The target was the archaeal small ribosomal subunit protein eS6.

Target sequence: MEIKLVISDPSSGKAHQFELKDEKARIFLGKKIGDTVDLTPIGFPGYKVKITGGSDKDGFPMRKDVQGTGRRRILLSSGPGYRPREKGIRKRKTVRGNTISEEIVQVNVKVIESGEKSLEELRGG

Starting nanobody, numbered sequentially along its chain: QWQLVESGGGLVQAGGSLRLSCTASGFTLSRYNNAWYRQTAGNEREWVAFILTSGRTLYAKSVKGRFTISRDNAKNTVYLQMNSLKPEDTAVYYCATIIFDESSGQLYFYWGQGTPVTVSS

The predicted pose of the binder on its target:
């Protein structure tokens, strides 16, 4: 299992990417959008994050309002990357449920509690 | 070349104490975050404690109040003082140094070979 972890830090306005493999990625299995995860055990001492979204292996986005791990076709009136007034119509789109499974390849989180070292310092000292 | 060598493990009665040591060669421990992890058969490694470059310490809930991580910079050594030991503390204990690898985008864990601890009832 491999995921790209995208960590948004509201205090700095920056986002950082880390590649997680196997046991480090598995801490996210079964977690849902909105869940808090402590990253200390996987090498981010003092960091707690909230899951804000993610994408599956074919690029379909997770949505908080869709239960489960599976894909569903839903009729969207608005959402990320969709401006309702451009066409004045709703679009049917395939999305991923709110629960992380092994088919998720990107997990987006935001920092809710920072560690002593900044994410930039963790990357390169 | 980098080395981490753990020592101090063994057999101890419940309620007893052990002090684990992890001595580094080839690099300076205090330049990095260092940690102790432990592993029981059939399970993934479990985080136990961190000591940061600043000297700040963090502990897993299961060991907080019983274990103390410390560092002696002159000896390039990290310690884990384990008090009030319980049978569930039985594991192989590993020290680790955490480094970011730019080429892979991963936090790399440089591990020692481990020191076994058995706590008998």
């Amino acid at each position: 299992m491999e995921i790209k972890l995208v960590i948004s830090d509201p205090s700095s306005g920056k986002a950082h990417q880390f590649e997680l493999k196997d046991e480090k990625a598995r801490i996210f299995l079964g977690k849902k959008i909105g869940d808090t995860v402590d990253l200390t055990p996987i090498g981010f001492p003092g960091y707690k994050v909230k899951i804000t979204g993610g994408s599956d292996k074919d690029g379909f986005p997770m949505r908080k309002d869709v239960q489960g791990t599976g894909r569903r076709r839903i009729l969207l009136s608005s959402g990320p990357g969709y401006r309702p007034r451009e066409k004045g119509i709703r679009k049917r789109k395939t999305v991923r449920g709110n629960t992380i499974s092994e088919e998720i390849v990107q997990v987006n989180v935001k920092v809710i509690e920072s560690g002593e070292k900044s994410l930039e310092e963790l990357r390169g000292g | 070349q980098w080395q981490l060598v753990e020592s101090g493990g063994g057999l101890v009665q419940a309620g007893g104490s052990l002090r684990l040591s992890c001595t580094a060669s080839g690099f300076t421990l205090s330049r990095y975050n260092n940690a102790w992890y432990r592993q029981t058969a059939g399970n993934e490694r479990e985080w136990v404690a961190f000591i940061l470059t600043s000297g700040r310490t963090l502990y897993a809930k299961s060991v907080k109040g019983r274990f103390t991580i410390s560092r002696d910079n002159a000896k390039n050594t990290v310690y884990l003082q384990m008090n009030s030991l319980k049978p569930e503390d039985t594991a192989v204990y590993y020290c680790a140094t955490i480094i970011f690898d730019e080429s892979s985008g991963q936090l790399y864990f440089y591990w020692g070979q481990g020191t076994p601890v058995t706590v008998s009832s």

All structures here were computed, and the effects on binding are estimates that no experiment has tested.

## Variant 1: Arg31→Glu

We begin in the binder's CDR1, where Arg31→Glu reversed the charge of a residue that had no stable contact with the target. Predicted binding stayed about the same. The glutamate only grazed the target's Lys117, probably too lightly for their opposite charges to matter. The starting nanobody remained the template, the best design so far and the basis for the next variant.

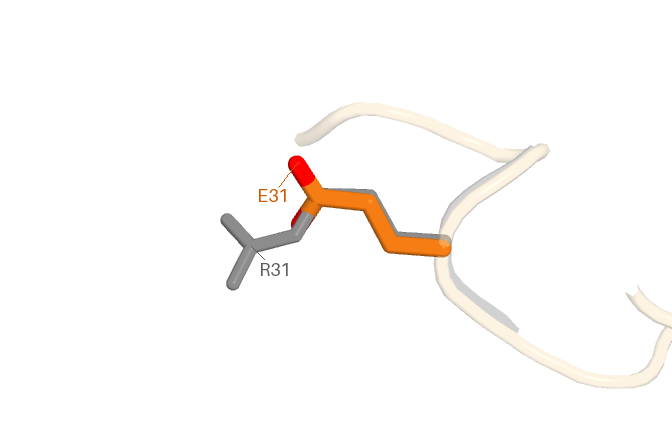
Arg31→Glu, with the old side chain in gray and the new one in orange; target residues, blue in these close-ups, are too distant to appear here. Each close-up shows one of several predicted models, with close polar atoms joined by dashes; the discussion ignores those that don't recur across predictions.

## Variant 2: Phe100→Leu

In CDR3, Phe100→Leu replaced an aromatic ring that rested against the target's Phe18, Leu122 and Arg123. The substitution was predicted to diminish binding sharply, and the template kept its phenylalanine. No reliable model of the complex emerged. Leucine is also hydrophobic, so we might infer that this patch needed the reach or flat face of the ring as well.

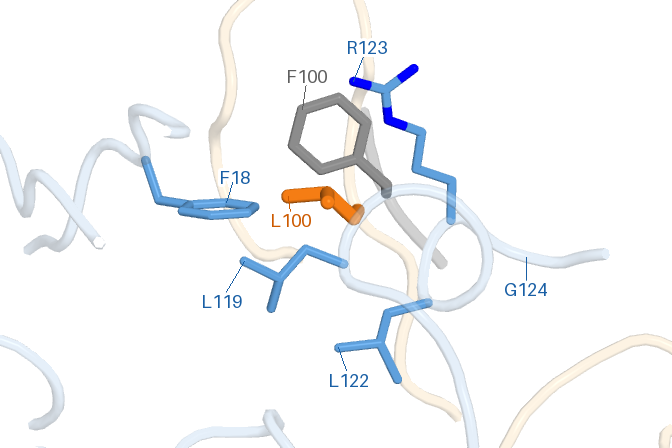
Phe100→Leu beside the target's Phe18, Leu122 and Arg123.

## Variant 3: Gly105→Asn

Further along CDR3, Gly105→Asn added a side chain to a residue whose backbone was hydrogen-bonded to the backbone of the target's Glu19. This was predicted to boost binding, and Asn105 entered the template. The original bond survived, while the asparagine formed new hydrogen bonds to the target's Arg123 and the backbone of its Gln17. The gain likely came from reaching nearby polar groups without disturbing the existing backbone pairing.

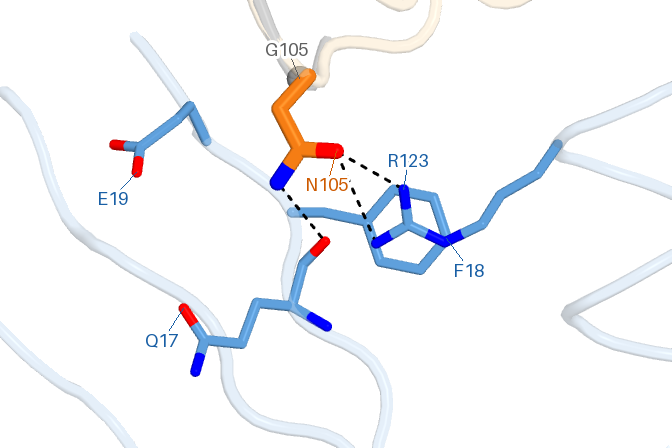
Gly105→Asn with the target's Gln17, Phe18, Glu19 and Arg123.

## Variant 4: Leu107→Lys

Now consider the binder's Leu107, also in CDR3, which lay against the target's Gly43 and Phe44. Leu107→Lys put a longer, positively charged side chain there. Predicted binding diminished greatly, so leucine stayed. The variant could not be placed on the target with confidence. A plausible reason is the cost of pulling a charge out of water onto a largely nonpolar surface.

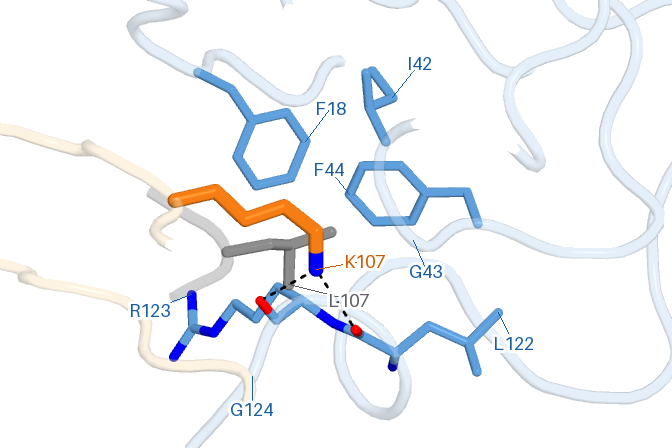
Leu107→Lys near the target's Phe18, Gly43, Phe44 and Leu122.

## Variant 5: Leu107→Glu and Phe109→Asp

What about negative charge? Leu107→Glu changed that same contact with the target's Gly43 and Phe44, while Phe109→Asp replaced a CDR3 ring lying on the target's Lys24, Ile42 and Gly43. Together they were predicted to diminish binding severely, and neither was kept. The modeled arrangement was too uncertain to interpret. Lost hydrophobic contact probably outweighed any attraction to Lys24, although we cannot divide the effect between the substitutions.

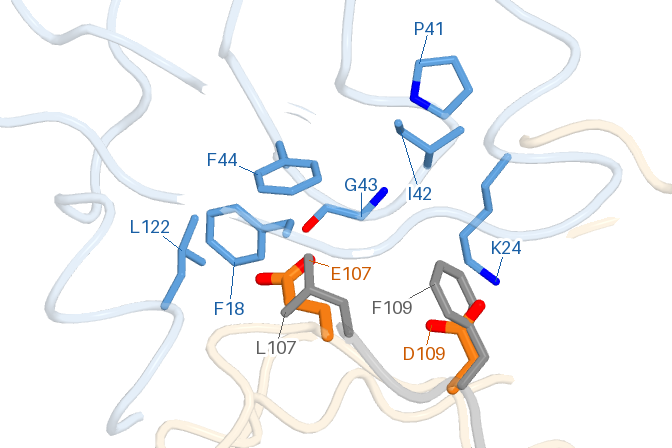
Leu107→Glu and Phe109→Asp, overlaid on the template's pose, near the target's Lys24, Ile42, Gly43 and Phe44.

## Variant 6: Leu52→Tyr

Over in CDR2, Leu52→Tyr introduced a hydroxyl-bearing ring where leucine touched the target's Pro45 and Glu116. The result was a large drop in predicted binding, and the template stood. There was no dependable bound structure to inspect, but the tyrosine may have been too bulky for the space beside these target loops.

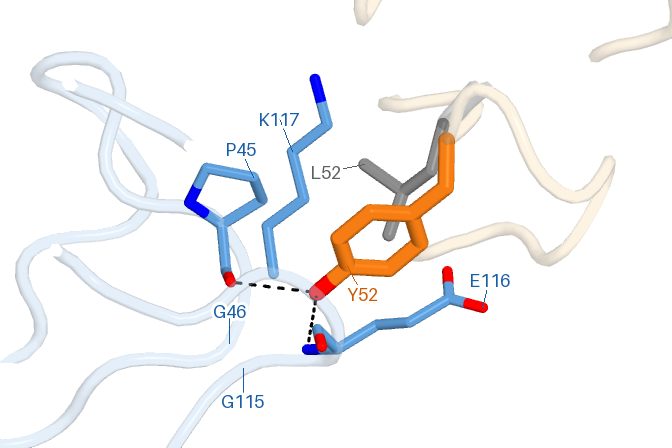
Leu52→Tyr alongside the target's Pro45, Glu116 and Lys117.

## Variant 7: Arg56→Pro

The binder's Arg56, in CDR2, leaned on the target's Glu116 and formed a salt bridge with it. Arg56→Pro removed the charge and constrained the backbone. This left predicted binding essentially unchanged, and the template retained arginine. Proline still touched Glu116, though without the salt bridge. That ion pair may have been worth little, as is common when water competes for the charges, or a stiffer loop may have offset its loss.

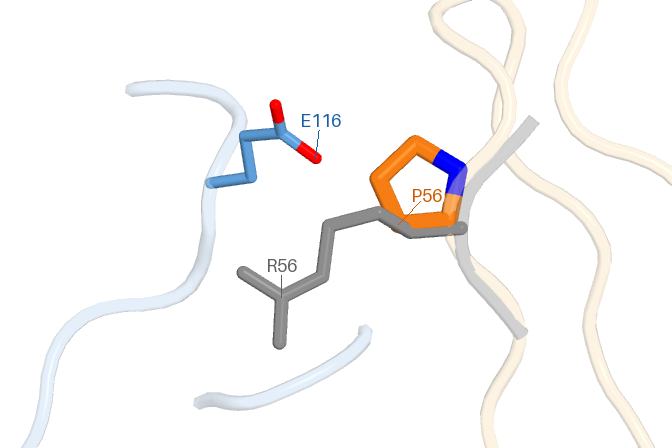
Arg56→Pro next to the target's Glu116.

## Variant 8: Leu58→Tyr

Nearby, Leu58→Tyr enlarged a CDR2 side chain that sat against the target's Pro45. Binding was predicted to hold about level, so the substitution was not carried forward. Tyrosine covered the target's Pro45 and Gly46 and hydrogen-bonded to the backbone of Glu116, but the binder's Arg56 lost its salt bridge to that glutamate. These changes may have canceled, or each may simply have mattered little.

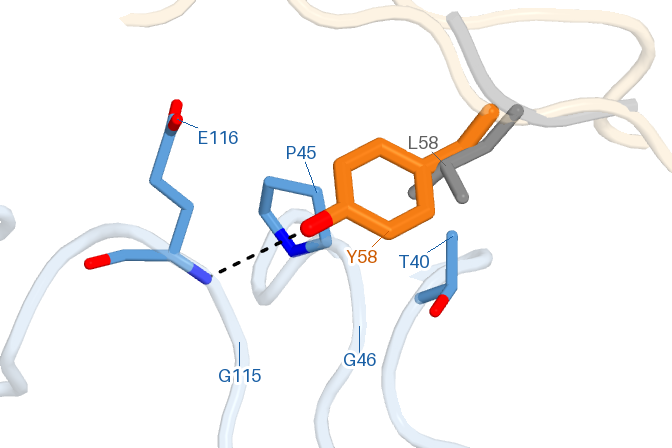
Leu58→Tyr with the target's Pro45, Gly46 and Glu116.

## Variant 9: Asn33→Asp

Back in CDR1, Asn33 made only glancing contact with the target's Pro45, Lys117 and Leu122. Asn33→Asp gave it a negative charge with almost no change in shape. The prediction was a boost in binding, and Asp33 joined Asn105 in the template. The aspartate settled against Lys117 and formed a salt bridge, the likely source of the gain. Recall that a glutamate at binder position 31 had merely brushed this lysine: the placement of the charge appeared to matter.

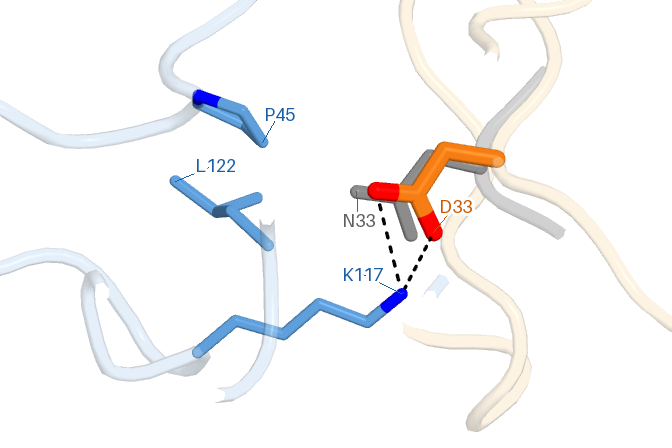
Asn33→Asp among the target's Pro45, Lys117 and Leu122.

## Variant 10: Phe50→Leu and Phe100→Trp

Here one side chain shrank and another grew. Phe50→Leu replaced a CDR2 ring spanning the target's Thr40, Gly43 and Pro45, and Phe100→Trp enlarged the CDR3 ring, which in this template met the target's Phe18 and Arg123. The pair was predicted to diminish binding substantially and was set aside. No convincing complex was obtained. Leucine may have left a gap, or tryptophan may have crowded its neighbors, but this variant could not separate those possibilities.

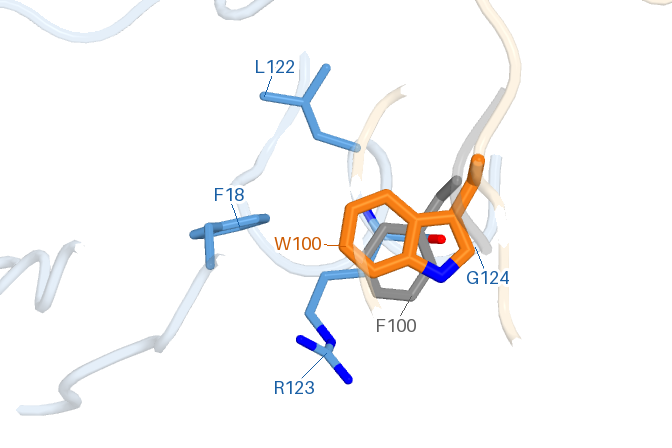
Phe100→Trp near the target's Phe18, Leu122 and Arg123.

## Variant 11: Phe100→Met and Leu107→Val

Both of these CDR3 substitutions were hydrophobic. Phe100→Met exchanged the ring on the target's Phe18 and Arg123 for a flexible chain, while Leu107→Val shortened a residue that now touched the target's Phe18, Gly43 and Phe44. Predicted binding fell far below that of the template, which was retained.

This time we could see the contacts. Methionine reached the target's Phe18, Phe44, Leu122 and Arg123, and valine touched its Lys24 and Phe44, with a hydrogen bond from the valine backbone to Lys24. Elsewhere, the binder's Asp33 no longer nestled against the target's Lys117, and its Asn105 lost the bond to the target's Gln17. Reshaping the hydrophobic center may have shifted the surrounding contacts, though neither substitution was tested alone.

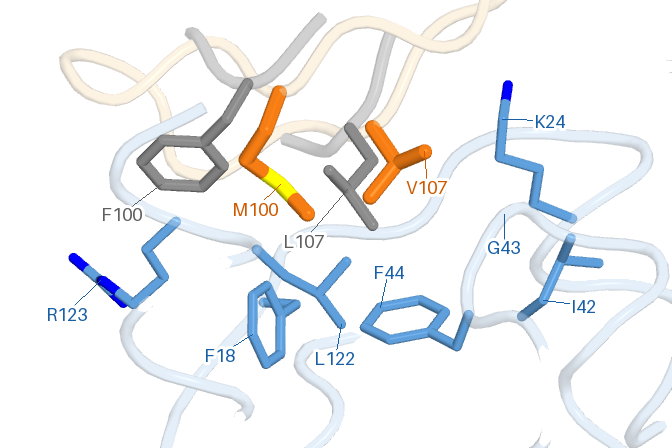
Phe100→Met and Leu107→Val with the target's Phe18, Lys24, Phe44, Leu122 and Arg123.

## Variant 12: Leu52→Arg

Leu52→Arg brought a positive charge to the CDR2 position that touched the target's Pro45 and acidic Glu116. It was predicted to diminish binding steeply, and leucine remained. The modeling gave no trustworthy pose, and so no evidence of a salt bridge. Arginine and tyrosine differ in chemistry but are both larger and more polar than leucine, suggesting that this site preferred a compact, nonpolar side chain.

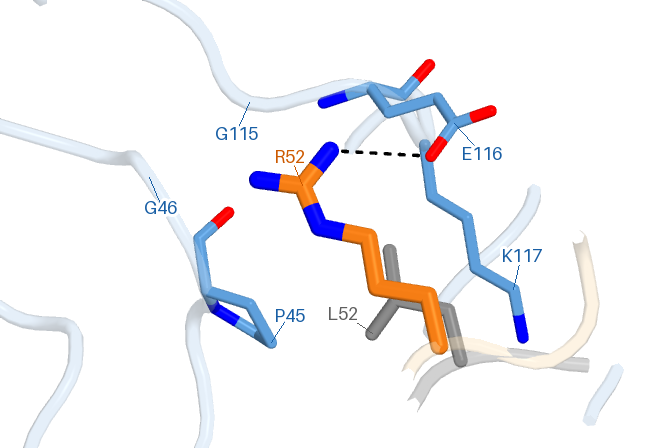
Leu52→Arg beside the target's Pro45, Glu116 and Lys117.

## Variant 13: Ile98→Asn and Ile99→Val

Near the start of CDR3, Ile98→Asn put a polar amide where isoleucine had just skimmed the target's Gly43. With it came Ile99→Val, trimming a residue with no lasting target contact. The combination was predicted to boost binding, and both substitutions passed into the template.

Asn98 lay against Gly43 and hydrogen-bonded to its backbone, while Val99 still had no regular partner on the target. The binder's Thr53 gained contact with the target's Lys117. Its Leu107 left Gly43, met the target's Leu122, and used its own backbone to hydrogen-bond to the target's Lys24. An amide suits the accessible backbone of a glycine, which makes Asn98 a tempting explanation, but Val99 could also have helped by altering how the loop sat.

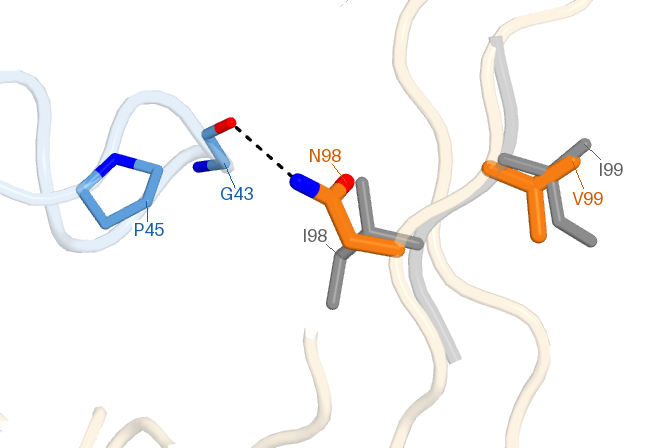
Ile98→Asn and Ile99→Val with the target's Gly43 and Pro45.

## Variant 14: Phe50→Asn

In the updated template, Phe50 of CDR2 rested on the target's Thr40 and Pro45. Phe50→Asn swapped its ring for a small amide. A large loss of binding was predicted, so phenylalanine stayed. The binder's position on the target became uncertain. The likely cost was the broad nonpolar face covering this target loop, a reading also consistent with the earlier pair that included Phe50→Leu.

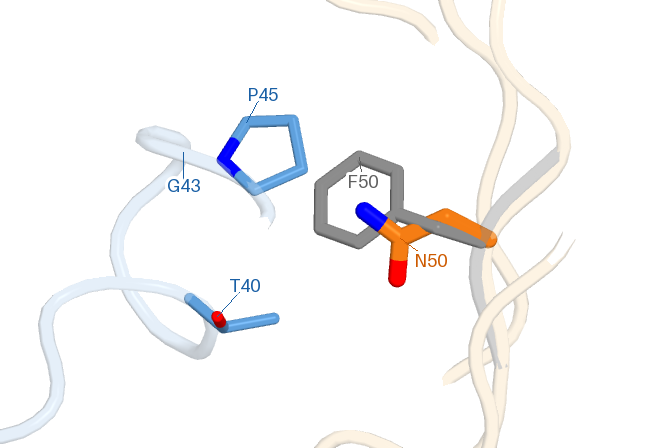
Phe50→Asn, overlaid on the template's pose, beside the target's Thr40, Gly43 and Pro45.

## Variant 15: Leu107→Asp

By now the binder's Leu107 sat among the target's Phe18, Phe44 and Leu122, with its backbone bonded to the target's Lys24. Leu107→Asp placed a short acid there. This was predicted to diminish binding greatly, and the template was left as it was.

Yet the aspartate found partners on the target: it touched Phe18, Leu20 and Lys24, paired backbone to backbone with Glu19 and Lys21, and formed a salt bridge with Lys24. Elsewhere in the binder, Phe50 met the target's Gly43, Arg56 regained its salt bridge, and Asn98 bonded to the target's Lys24. However, the binder's Asp33, Phe50 and Leu52 lost their close fit against the target's Lys117, Pro45 and Glu116, respectively. The new polar bonds apparently could not replace a well-fitted hydrophobic anchor.

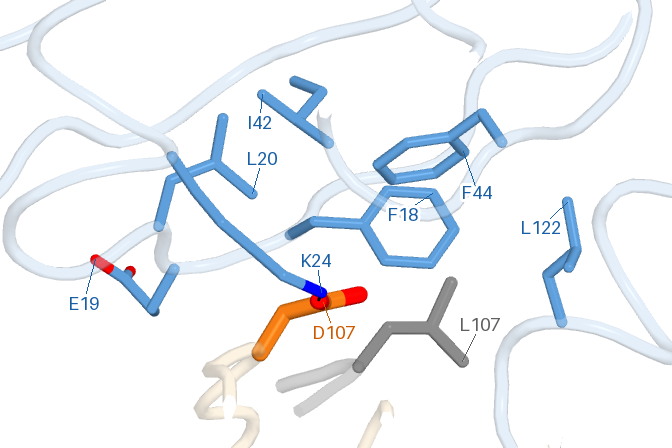
Leu107→Asp among the target's Phe18, Glu19, Leu20, Lys24 and Phe44.

## What the predictions favored

The best design combined Asn33→Asp, Ile98→Asn, Ile99→Val and Gly105→Asn, which together were predicted to boost binding greatly over the start.

Final sequence: QWQLVESGGGLVQAGGSLRLSCTASGFTLSRYDNAWYRQTAGNEREWVAFILTSGRTLYAKSVKGRFTISRDNAKNTVYLQMNSLKPEDTAVYYCATNVFDESSNQLYFYWGQGTPVTVSS

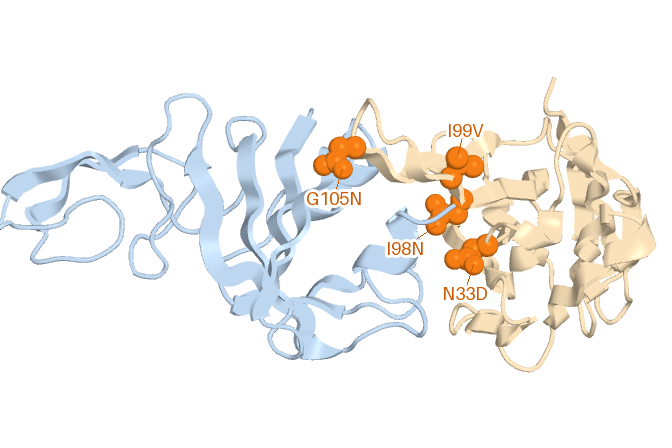
The final complex, with the target in pale blue, the binder in pale orange and the side chains that differ from the start as orange spheres.

So what did this target want from a binder? The predictions favored a hydrophobic center of particular shapes. In CDR3, that meant phenylalanine at 100 against the target's Phe18 and Arg123, and leucine at 107 among its Phe18, Phe44 and Leu122. The binder's Phe109 extended this surface, though it was never varied alone. In CDR2, it meant an aromatic ring at 50 and a compact leucine at 52 around the target's Pro45. The binder's framework residues Tyr37, Glu44 and Trp47 also made contacts, but their importance was untested.

Around that center, the predictions favored short polar side chains with partners in reach: aspartate at 33 for the target's Lys117, asparagine at 105 for its Gln17 backbone and Arg123, and asparagine at 98, tested only together with Val99, for its Gly43 backbone. Binder positions 31, 56 and 58 tolerated the substitutions tried without clear benefit. The predictions argued against putting a charge at 107, enlarging 52, or giving up the phenylalanines at 50 and 100.